# Variants of an antibody Fv against KaiB

The target is the bacterial circadian clock protein KaiB.

Target sequence: MSTIKLRLYIAGRTATAEKAIRNLHRIASELEQRGEELDIEVNDVLERPQLAEDERILAAPLLIKKLPPPVRRIVGDLSEQEKILIGIDLVTDKGSGDEEA

Starting Fv, with each chain numbered sequentially: VH: QVQLVQSGAEVKKPGASVKVSCKASGYNFELGTIHWVRQAPGQGLEWMGYIIPILGETKYAQNFQDRVTMTRDTSISTAYMELSRLRSDDTAVYYCARSRSPVRLFGRVYWGQGTTVTVSS VL: DIVMSQSPSSLSASVGDRVTITCKSSQSLYNSRAKKNYLAWYQQKPGKSPKLLIYWASRLESGVPDRFSGSGSGTDFTLTISSLQPEDFATYYCQQQLSGHTFGQGTKLEIK

Predicted complex (target, then binder):
């Protein structure tokens, strides 16, 4: 299967942004443990303002799953890992934490 | 682009400690994971452990567990490895390496240039 | 702890040869949840830092020539160079990445 493309957009290094980065790292670890290959970036729109316009970023932190289709967007600090994975369409409605392997 | 620059060579006596630095640039330091690997003269590679910069979490190889400390300073994008109670068989080149994988050494891996540590009486 | 052993310890080969290097682990490197074997291959040239060639036993790292390939599963793994080039003179290491990151002892490849 193809690489999962994730982009996290922050607006400065706020406490919420740092929490989102921590949670993104944990999400990436879980996806890798499920055998997924990842292409992850963190971009600060204060450093690159054109990104906010190009991606229509109205709130930060913002996680965008760009691949595989469909594109999904989640605002916030990315708490509650399983809900995030479902919300970006990377986990189906299988039991979480079950003996599926 | 992605670059890891390590501190310079060290000469130490047995029983001392050494602290090697690894300054990263060209990527989000907090998103990668920094591994430490050493190589004694004429010998193979030996993994020492890793640190996850955003979390501060470490995992050490068992044979270094009681002597190694890995830290980082995210404000200057720098990782550190300190090895205490040095012995002559700790003479080696010490490398830092960055991986995109959260816990495994793969995915666009970049290496520092190595730091020679010589332990002699 | 997972012990890794490589064979041969060294070999000589000519440009254009097909070369195989084997690696054995003391326990299976297969992770059934990920459906991956956590085995990597590295190349190291004299005086240089190591370079990752292959991960997940068979996945080629970005920028690595496709004459390099990896195969195997469980405890037995093989690195193959399909047509040896002069720049492939190096020492090759396997590495388990399932529990910690243990390297094999290395295989020195000399081109003759």
């Amino acid at each position: 299967m193809s690489t999962i493309k994730l982009r996290l957009y922050i607006a400065g290094r706020t406490a919420t942004a740092e929490k989102a980065i921590r949670n993104l790292h944990r999400i990436a670890s879980e996806l890798e443990q499920r055998g997924e290959e990842l292409d992850i970036e963190v971009n600060d729109v204060l450093e690159r303002p054109q990104l906010a316009e190009d991606e229509r970023i109205l709130a930060a932190p913002l996680l965008i799953k760009k691949l595989p289709p469909p594109v999904r967007r989640i605002v916030g600090d990315l708490s509650e890992q399983e809900k995030i994975l479902i919300g970006i369409d990377l986990v189906t409605d299988k039991g979480s934490g079950d003996e599926e392997a | 682009q992605v670059q890891l620059v390590q501190s310079g060579a060290e000469v130490k006596k047995p029983g001392a400690s050494v602290k090697v630095s690894c300054k990263a640039s060209g990527y989000n330091f907090e998103l990668g994971t920094i591994h430490w690997v050493r190589q004694a003269p004429g010998q193979g590679l030996e993994w020492m452990g890793y640190i996850i910069p955003i979390l501060g979490e470490t995992k050490y190889a068992q044979n270094f567990q009681d002597r190694v400390t890995m830290t980082r300073d995210t404000s200057i994008s720098t990782a550190y490895m300190e090895l205490s109670r040095l012995r002559s068989d700790d003479t080696a080149v010490y490398y830092c390496a960055r991986s995109r994988s959260p816990v495994r050494l793969f995915g666009r891996v970049y290496w520092g240039q190595g730091t020679t540590v010589t332990v002699s009486s | 702890d997972i012990v890794m052993s490589q064979s041969p310890s060294s070999l000589s080969a000519s440009v254009g040869d097909r070369v195989t290097i084997t690696c054995k682990s003391s326990q299976s490197l297969y992770n059934s949840r990920a459906k991956k074997n956590y085995l990597a291959w590295y190349q190291q040239k004299p005086g240089k830092s190591p370079k990752l060639l292959i991960y997940w036993a068979s996945r080629l790292e970005s920028g690595v020539p496709d004459r390099f390939s990896g195969s195997g599963s469980g405890t037995d793994f093989t690195l193959t160079i399909s047509s040896l080039q002069p720049e492939d003179f190096a020492t090759y290491y396997c590495q388990q990445q399932l529990s910690g990151h243990t390297f094999g002892q290395g295989t020195k490849l000399e081109i003759k």

All structures and binding effects described here are computed, and none has been measured.

## 1. Heavy F106Y

Heavy F106Y yields a candidate predicted to grip KaiB about as firmly as the starting design, which serves as the reference. In CDR-H3, heavy Phe106 rests against target Glu32. Tyrosine keeps that contact and adds a hydrogen bond to the same residue, perhaps gaining no more than it loses by leaving water. The edit is not retained.

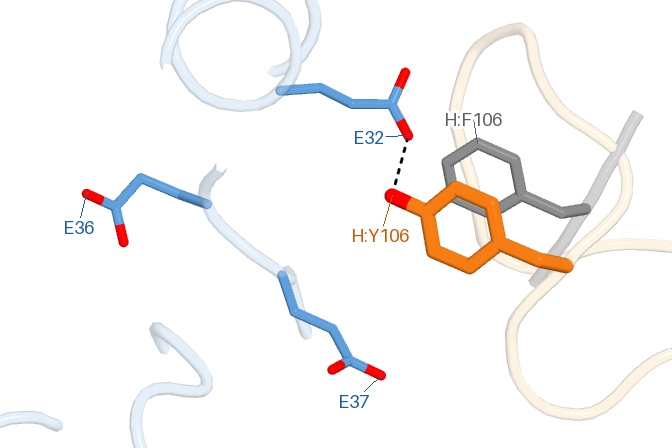
Heavy F106Y, with the old side chain in gray, the new one in orange, and target Glu32, Glu36 and Glu37 in blue. These views use one predicted model apiece and draw its polar contacts as dashes; only those that persist from model to model count as bonds in the text.

## 2. Heavy F106H

Relative to the reference, heavy F106H weakens the modelled association and is set aside. Histidine only grazes target Glu32, whereas phenylalanine and tyrosine both lie against it. This suggests that the position needs a ring large enough to cover the glutamate side chain.

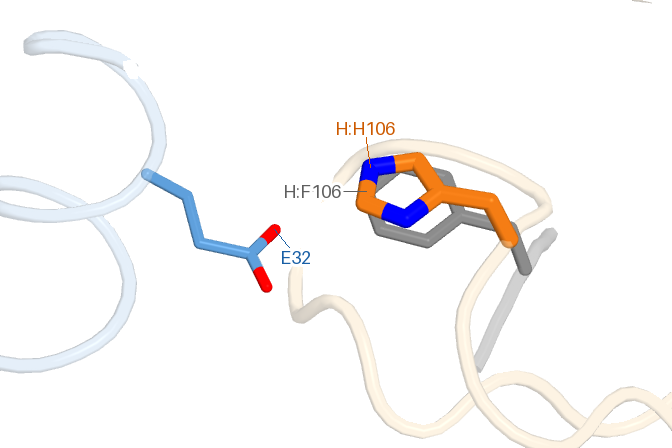
Heavy F106H beside target Glu32.

## 3. Heavy P102H

With heavy P102H, predicted affinity falls. Heavy Pro102 in CDR-H3 sits against His25, Ala28 and Ser29 on one face of a target helix. The histidine cannot be placed reliably, so its contacts offer no explanation. A compact, rigid proline may both fit this surface and shape the loop, and it stays in the reference.

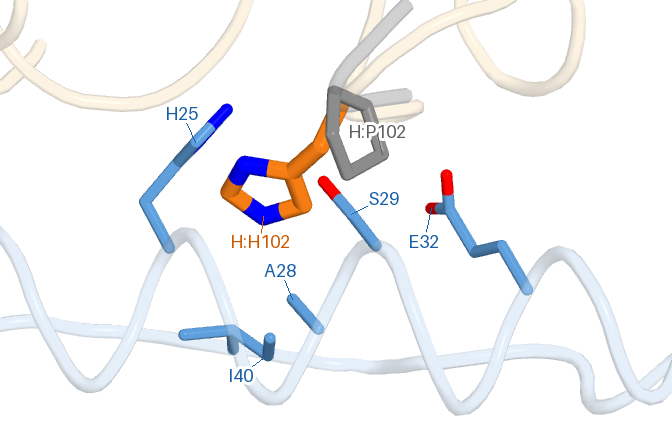
Heavy P102H with target His25, Ala28, Ser29, Glu32 and Ile40.

## 4. Heavy L55F

Following heavy L55F, computed binding is enhanced. Heavy Leu55 in CDR-H2 scarcely reaches target Arg22, His25 and Arg26, while phenylalanine settles against all three. Its broad aromatic face probably suits the flat histidine ring and the long arginine side chains on this helix. The candidate becomes the reference.

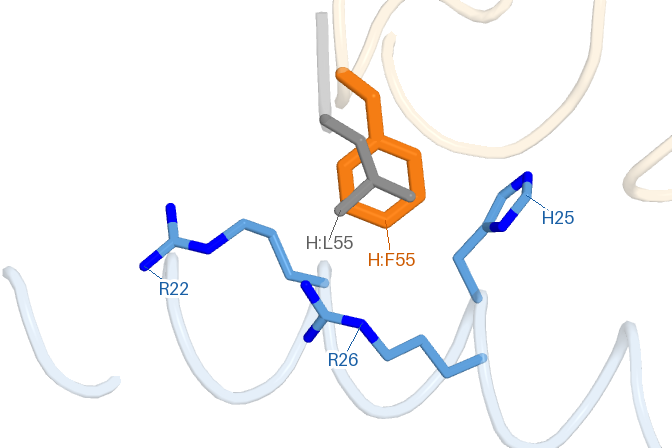
Heavy L55F with target Arg22, His25 and Arg26.

## 5. Heavy L31Y

Heavy L31Y gives a binder expected to hold KaiB more firmly than the reference does. Heavy Leu31 in CDR-H1 contacts target His25, Ile40 and Val42. Tyrosine keeps these partners and reaches target Leu24 and Ala28, apparently filling more of the largely nonpolar surface between helix and strand. Nearby, heavy Glu30 now lies close to the like-charged target Glu18. The edit joins heavy L55F in the reference.

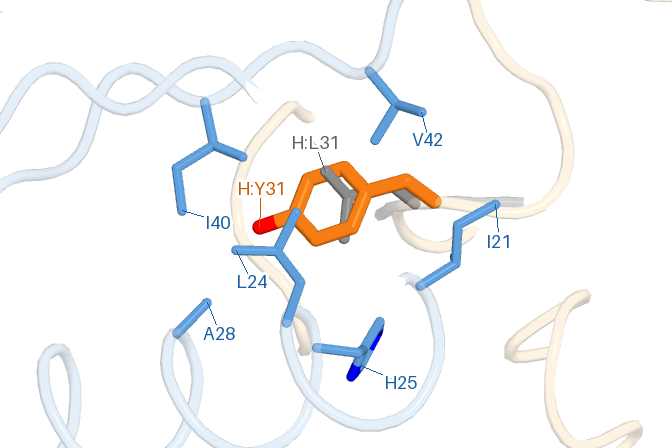
Heavy L31Y among target Ile21, Leu24, His25, Ala28, Ile40 and Val42.

## 6. Heavy E30R

Compared with the reference, heavy E30R leaves the predicted association essentially unchanged. In CDR-H1, arginine replaces the like-charge pairing with target Glu18 by a salt bridge, and it lies against target Arg13, Glu18 and Ile21. However, it brings positive charge near target Arg13, and heavy Ile54 loses contact with target His25. These effects may cancel, and the edit is not kept.

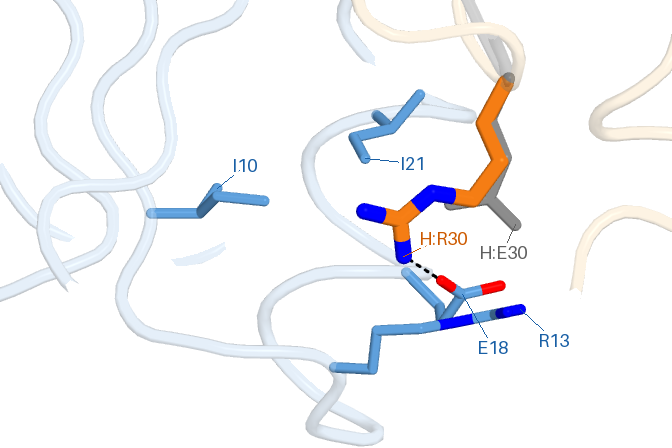
Heavy E30R with target Ile10, Arg13, Glu18 and Ile21.

## 7. Heavy N28F

When the binder carries heavy N28F, its modelled affinity holds steady. Heavy Asn28 in CDR-H1 touches target Val42, and phenylalanine extends that contact to target Ile10, Arg13 and Ile21. Elsewhere, heavy Glu30 is no longer close to target Glu18, and heavy Pro102 loses contact with target Glu32. The contacts do not clearly explain why the wider footprint brings no gain. The reference stands.

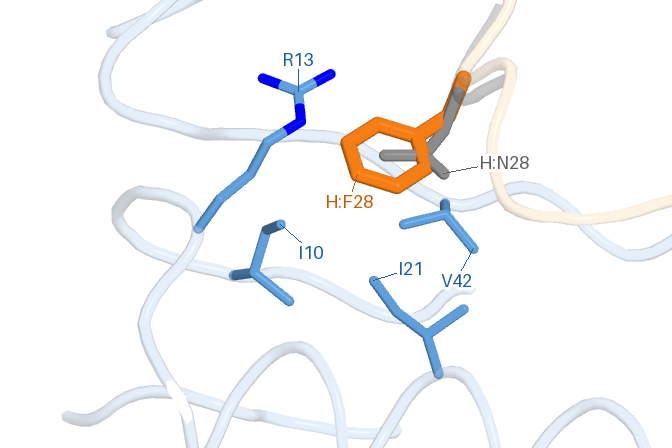
Heavy N28F with target Ile10, Arg13, Ile21 and Val42.

## 8. Heavy R104K

After heavy R104K, predicted binding is about the same. Heavy Arg104 in CDR-H3 forms a salt bridge with target Glu32, which the shorter lysine hardly reaches. The bridge may contribute little, possibly because heavy Ser101 and Phe106 also engage that glutamate. Arginine is retained.

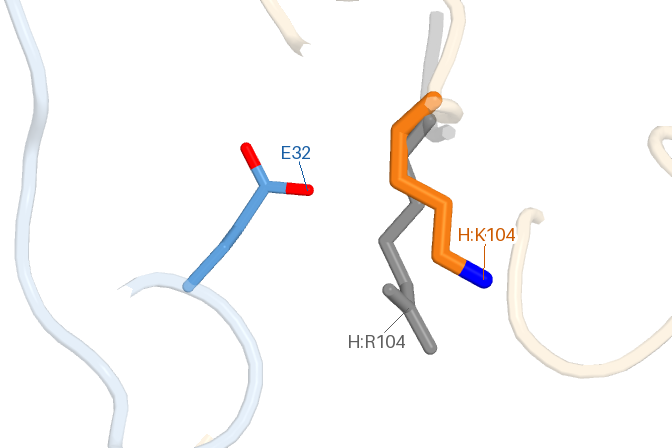
Heavy R104K beside target Glu32.

## 9. Light Y38F

Light Y38F produces a candidate computed to bind about as tightly as the reference. Light Tyr38 in CDR-L1 only brushes target Glu32 and Gln33, and phenylalanine makes no lasting contact with KaiB. Light Lys36 meanwhile gains a hydrogen bond to the backbone of target Gly35. The tyrosine hydroxyl appears dispensable, and the reference is unchanged.

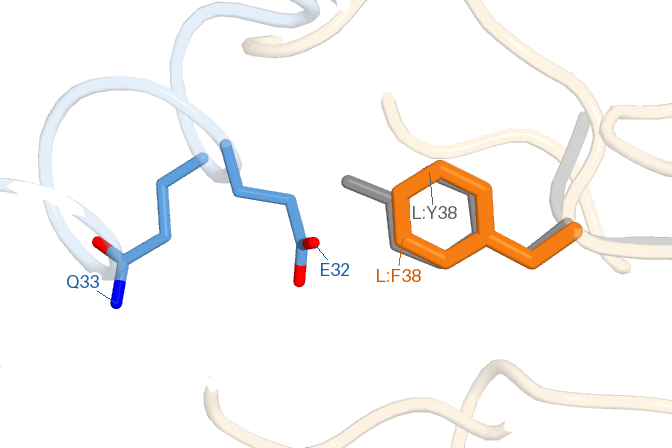
Light Y38F with target Glu32 and Gln33.

## 10. Heavy Y31V

Relative to the reference, heavy Y31V greatly weakens the predicted association. Valine keeps the contact with target Val42 but gives up target Leu24, His25, Ala28 and Ile40. Heavy Pro102 also parts from target Glu32. Together with the advantage of tyrosine over leucine, this implies that hydrophobicity alone is insufficient and that the side chain must reach well across both strand and helix. Heavy Tyr31 stays.

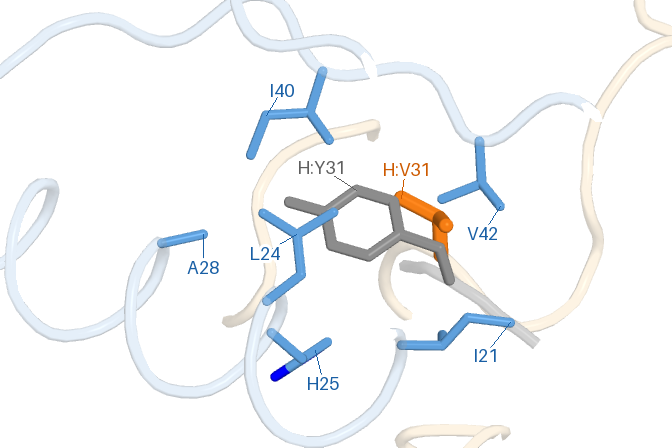
Heavy Y31V among target Ile21, Leu24, His25, Ala28, Ile40 and Val42.

## 11. Light R59W

With light R59W, computed affinity stays level. Light Arg59 in CDR-L2 forms a salt bridge with target Glu37, whereas tryptophan simply leans against that residue. Light Lys36 again gains a hydrogen bond to the backbone of target Gly35. Either the new contacts compensate or the bridge is worth little. The edit is not carried forward.

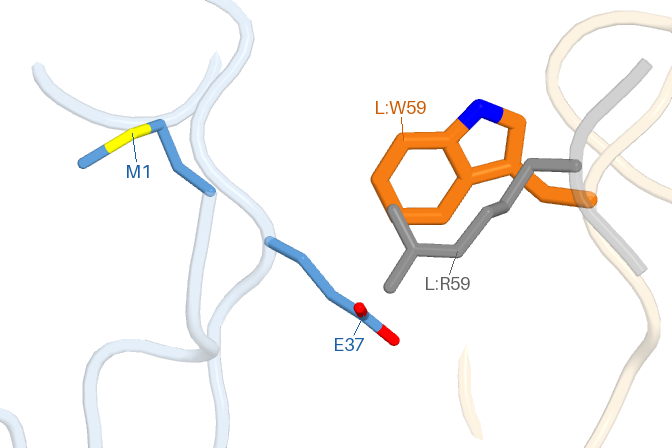
Light R59W with target Met1 and Glu37.

## 12. Light R33K

Following light R33K, modelled binding is essentially unaltered. Light Arg33 in CDR-L1 forms a salt bridge with target Glu30, touches and hydrogen-bonds to target Gln33, and sits near the positive target Arg34. Lysine preserves the bridge and the packing but loses both the hydrogen bond and the like-charge approach, plausibly an even trade. The reference keeps arginine.

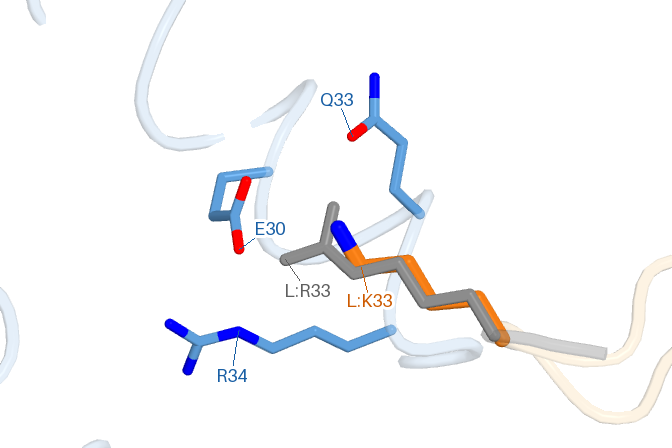
Light R33K with target Glu30, Gln33 and Arg34.

## 13. Heavy V103N

Heavy V103N yields a binder expected to grip KaiB about as firmly as the reference. Heavy Val103 in CDR-H3 makes only glancing contact with target Ser29 and Glu32. Asparagine hydrogen-bonds to that serine, and light Lys36 bonds to the backbone of target Gly35. As with heavy F106Y, the added bonds may merely replace bonds to water. The edit is not adopted.

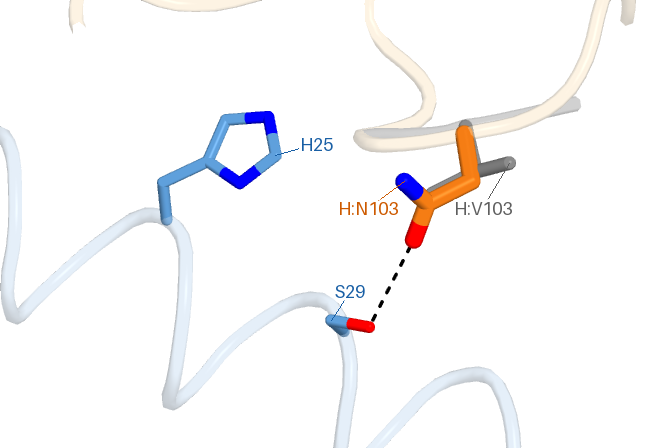
Heavy V103N with target His25 and Ser29.

## 14. Heavy E30L

Against the reference, heavy E30L strengthens the predicted association. Leucine removes the negative charge near target Glu18 and nestles against target Arg13 and Ile21, although heavy Ile54 loses contact with target His25. Arginine at this position reaches the same residues without benefit. An uncharged side chain probably does better because either charge meets a like charge on this patch of KaiB. The candidate becomes the reference.

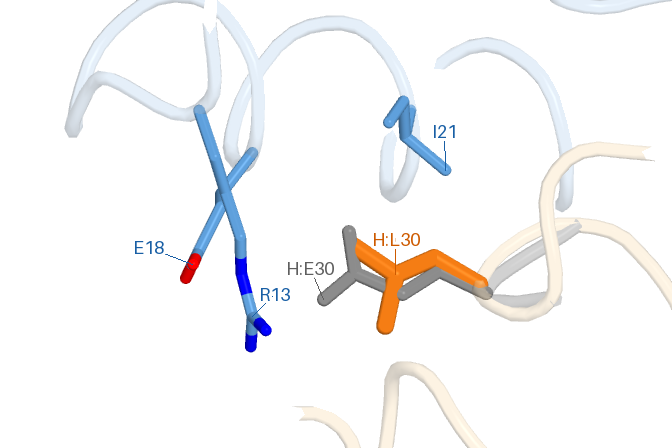
Heavy E30L with target Arg13, Glu18 and Ile21.

## 15. Light Y55T

When light Y55T is introduced, predicted affinity holds steady. Light Tyr55, a framework residue, hydrogen-bonds to target Glu37, while the shorter threonine has no persistent contact with KaiB. As with light R59W, a polar link to this glutamate seems expendable. The edit is not retained.

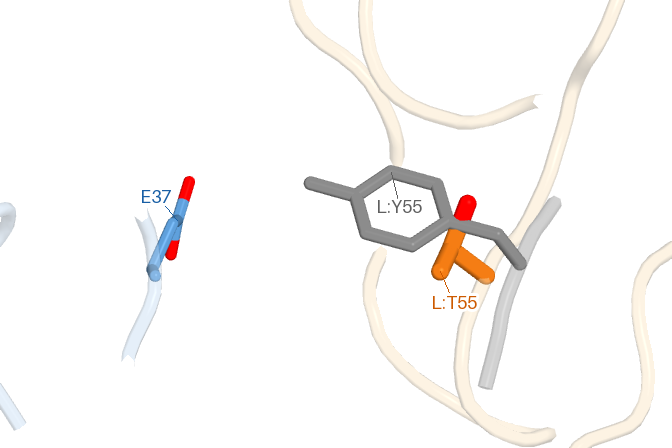
Light Y55T beside target Glu37.

## Final design and the preferences of KaiB

The best design overall is candidate 14, which combines heavy L55F, L31Y and E30L and is predicted to bind far better than the starting Fv.

Final sequence: VH: QVQLVQSGAEVKKPGASVKVSCKASGYNFLYGTIHWVRQAPGQGLEWMGYIIPIFGETKYAQNFQDRVTMTRDTSISTAYMELSRLRSDDTAVYYCARSRSPVRLFGRVYWGQGTTVTVSS VL: DIVMSQSPSSLSASVGDRVTITCKSSQSLYNSRAKKNYLAWYQQKPGKSPKLLIYWASRLESGVPDRFSGSGSGTDFTLTISSLQPEDFATYYCQQQLSGHTFGQGTKLEIK

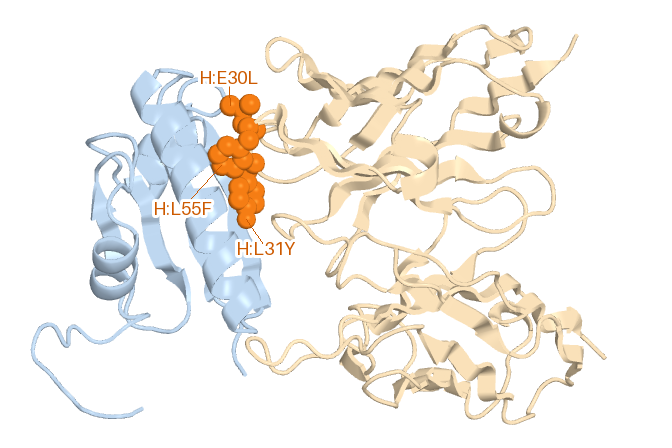
The final complex, with KaiB in pale blue, the Fv in pale orange, and side chains that differ from the start as orange spheres.

The predictions favor close heavy-chain packing along the KaiB helix from Ile21 to Glu32 and the neighboring strand at Ile40 and Val42. They prefer a large aromatic side chain at heavy position 31, where tyrosine spans helix and strand, and another at heavy position 55, where phenylalanine meets target Arg22, His25 and Arg26. Heavy position 30 does best with nonpolar leucine near the opposite charges of target Arg13 and Glu18. In CDR-H3, they favor proline at heavy position 102 and phenylalanine or tyrosine at heavy position 106.

Polar contacts appear less decisive. Adding a hydrogen bond to target Ser29 or Glu32, or giving up a single salt bridge to target Glu32 or Glu37, leaves predicted binding about the same, as does every light-chain edit tried. The predictions argue against a short side chain at heavy position 31, a charged one at heavy position 30, and histidine at heavy position 102 or 106.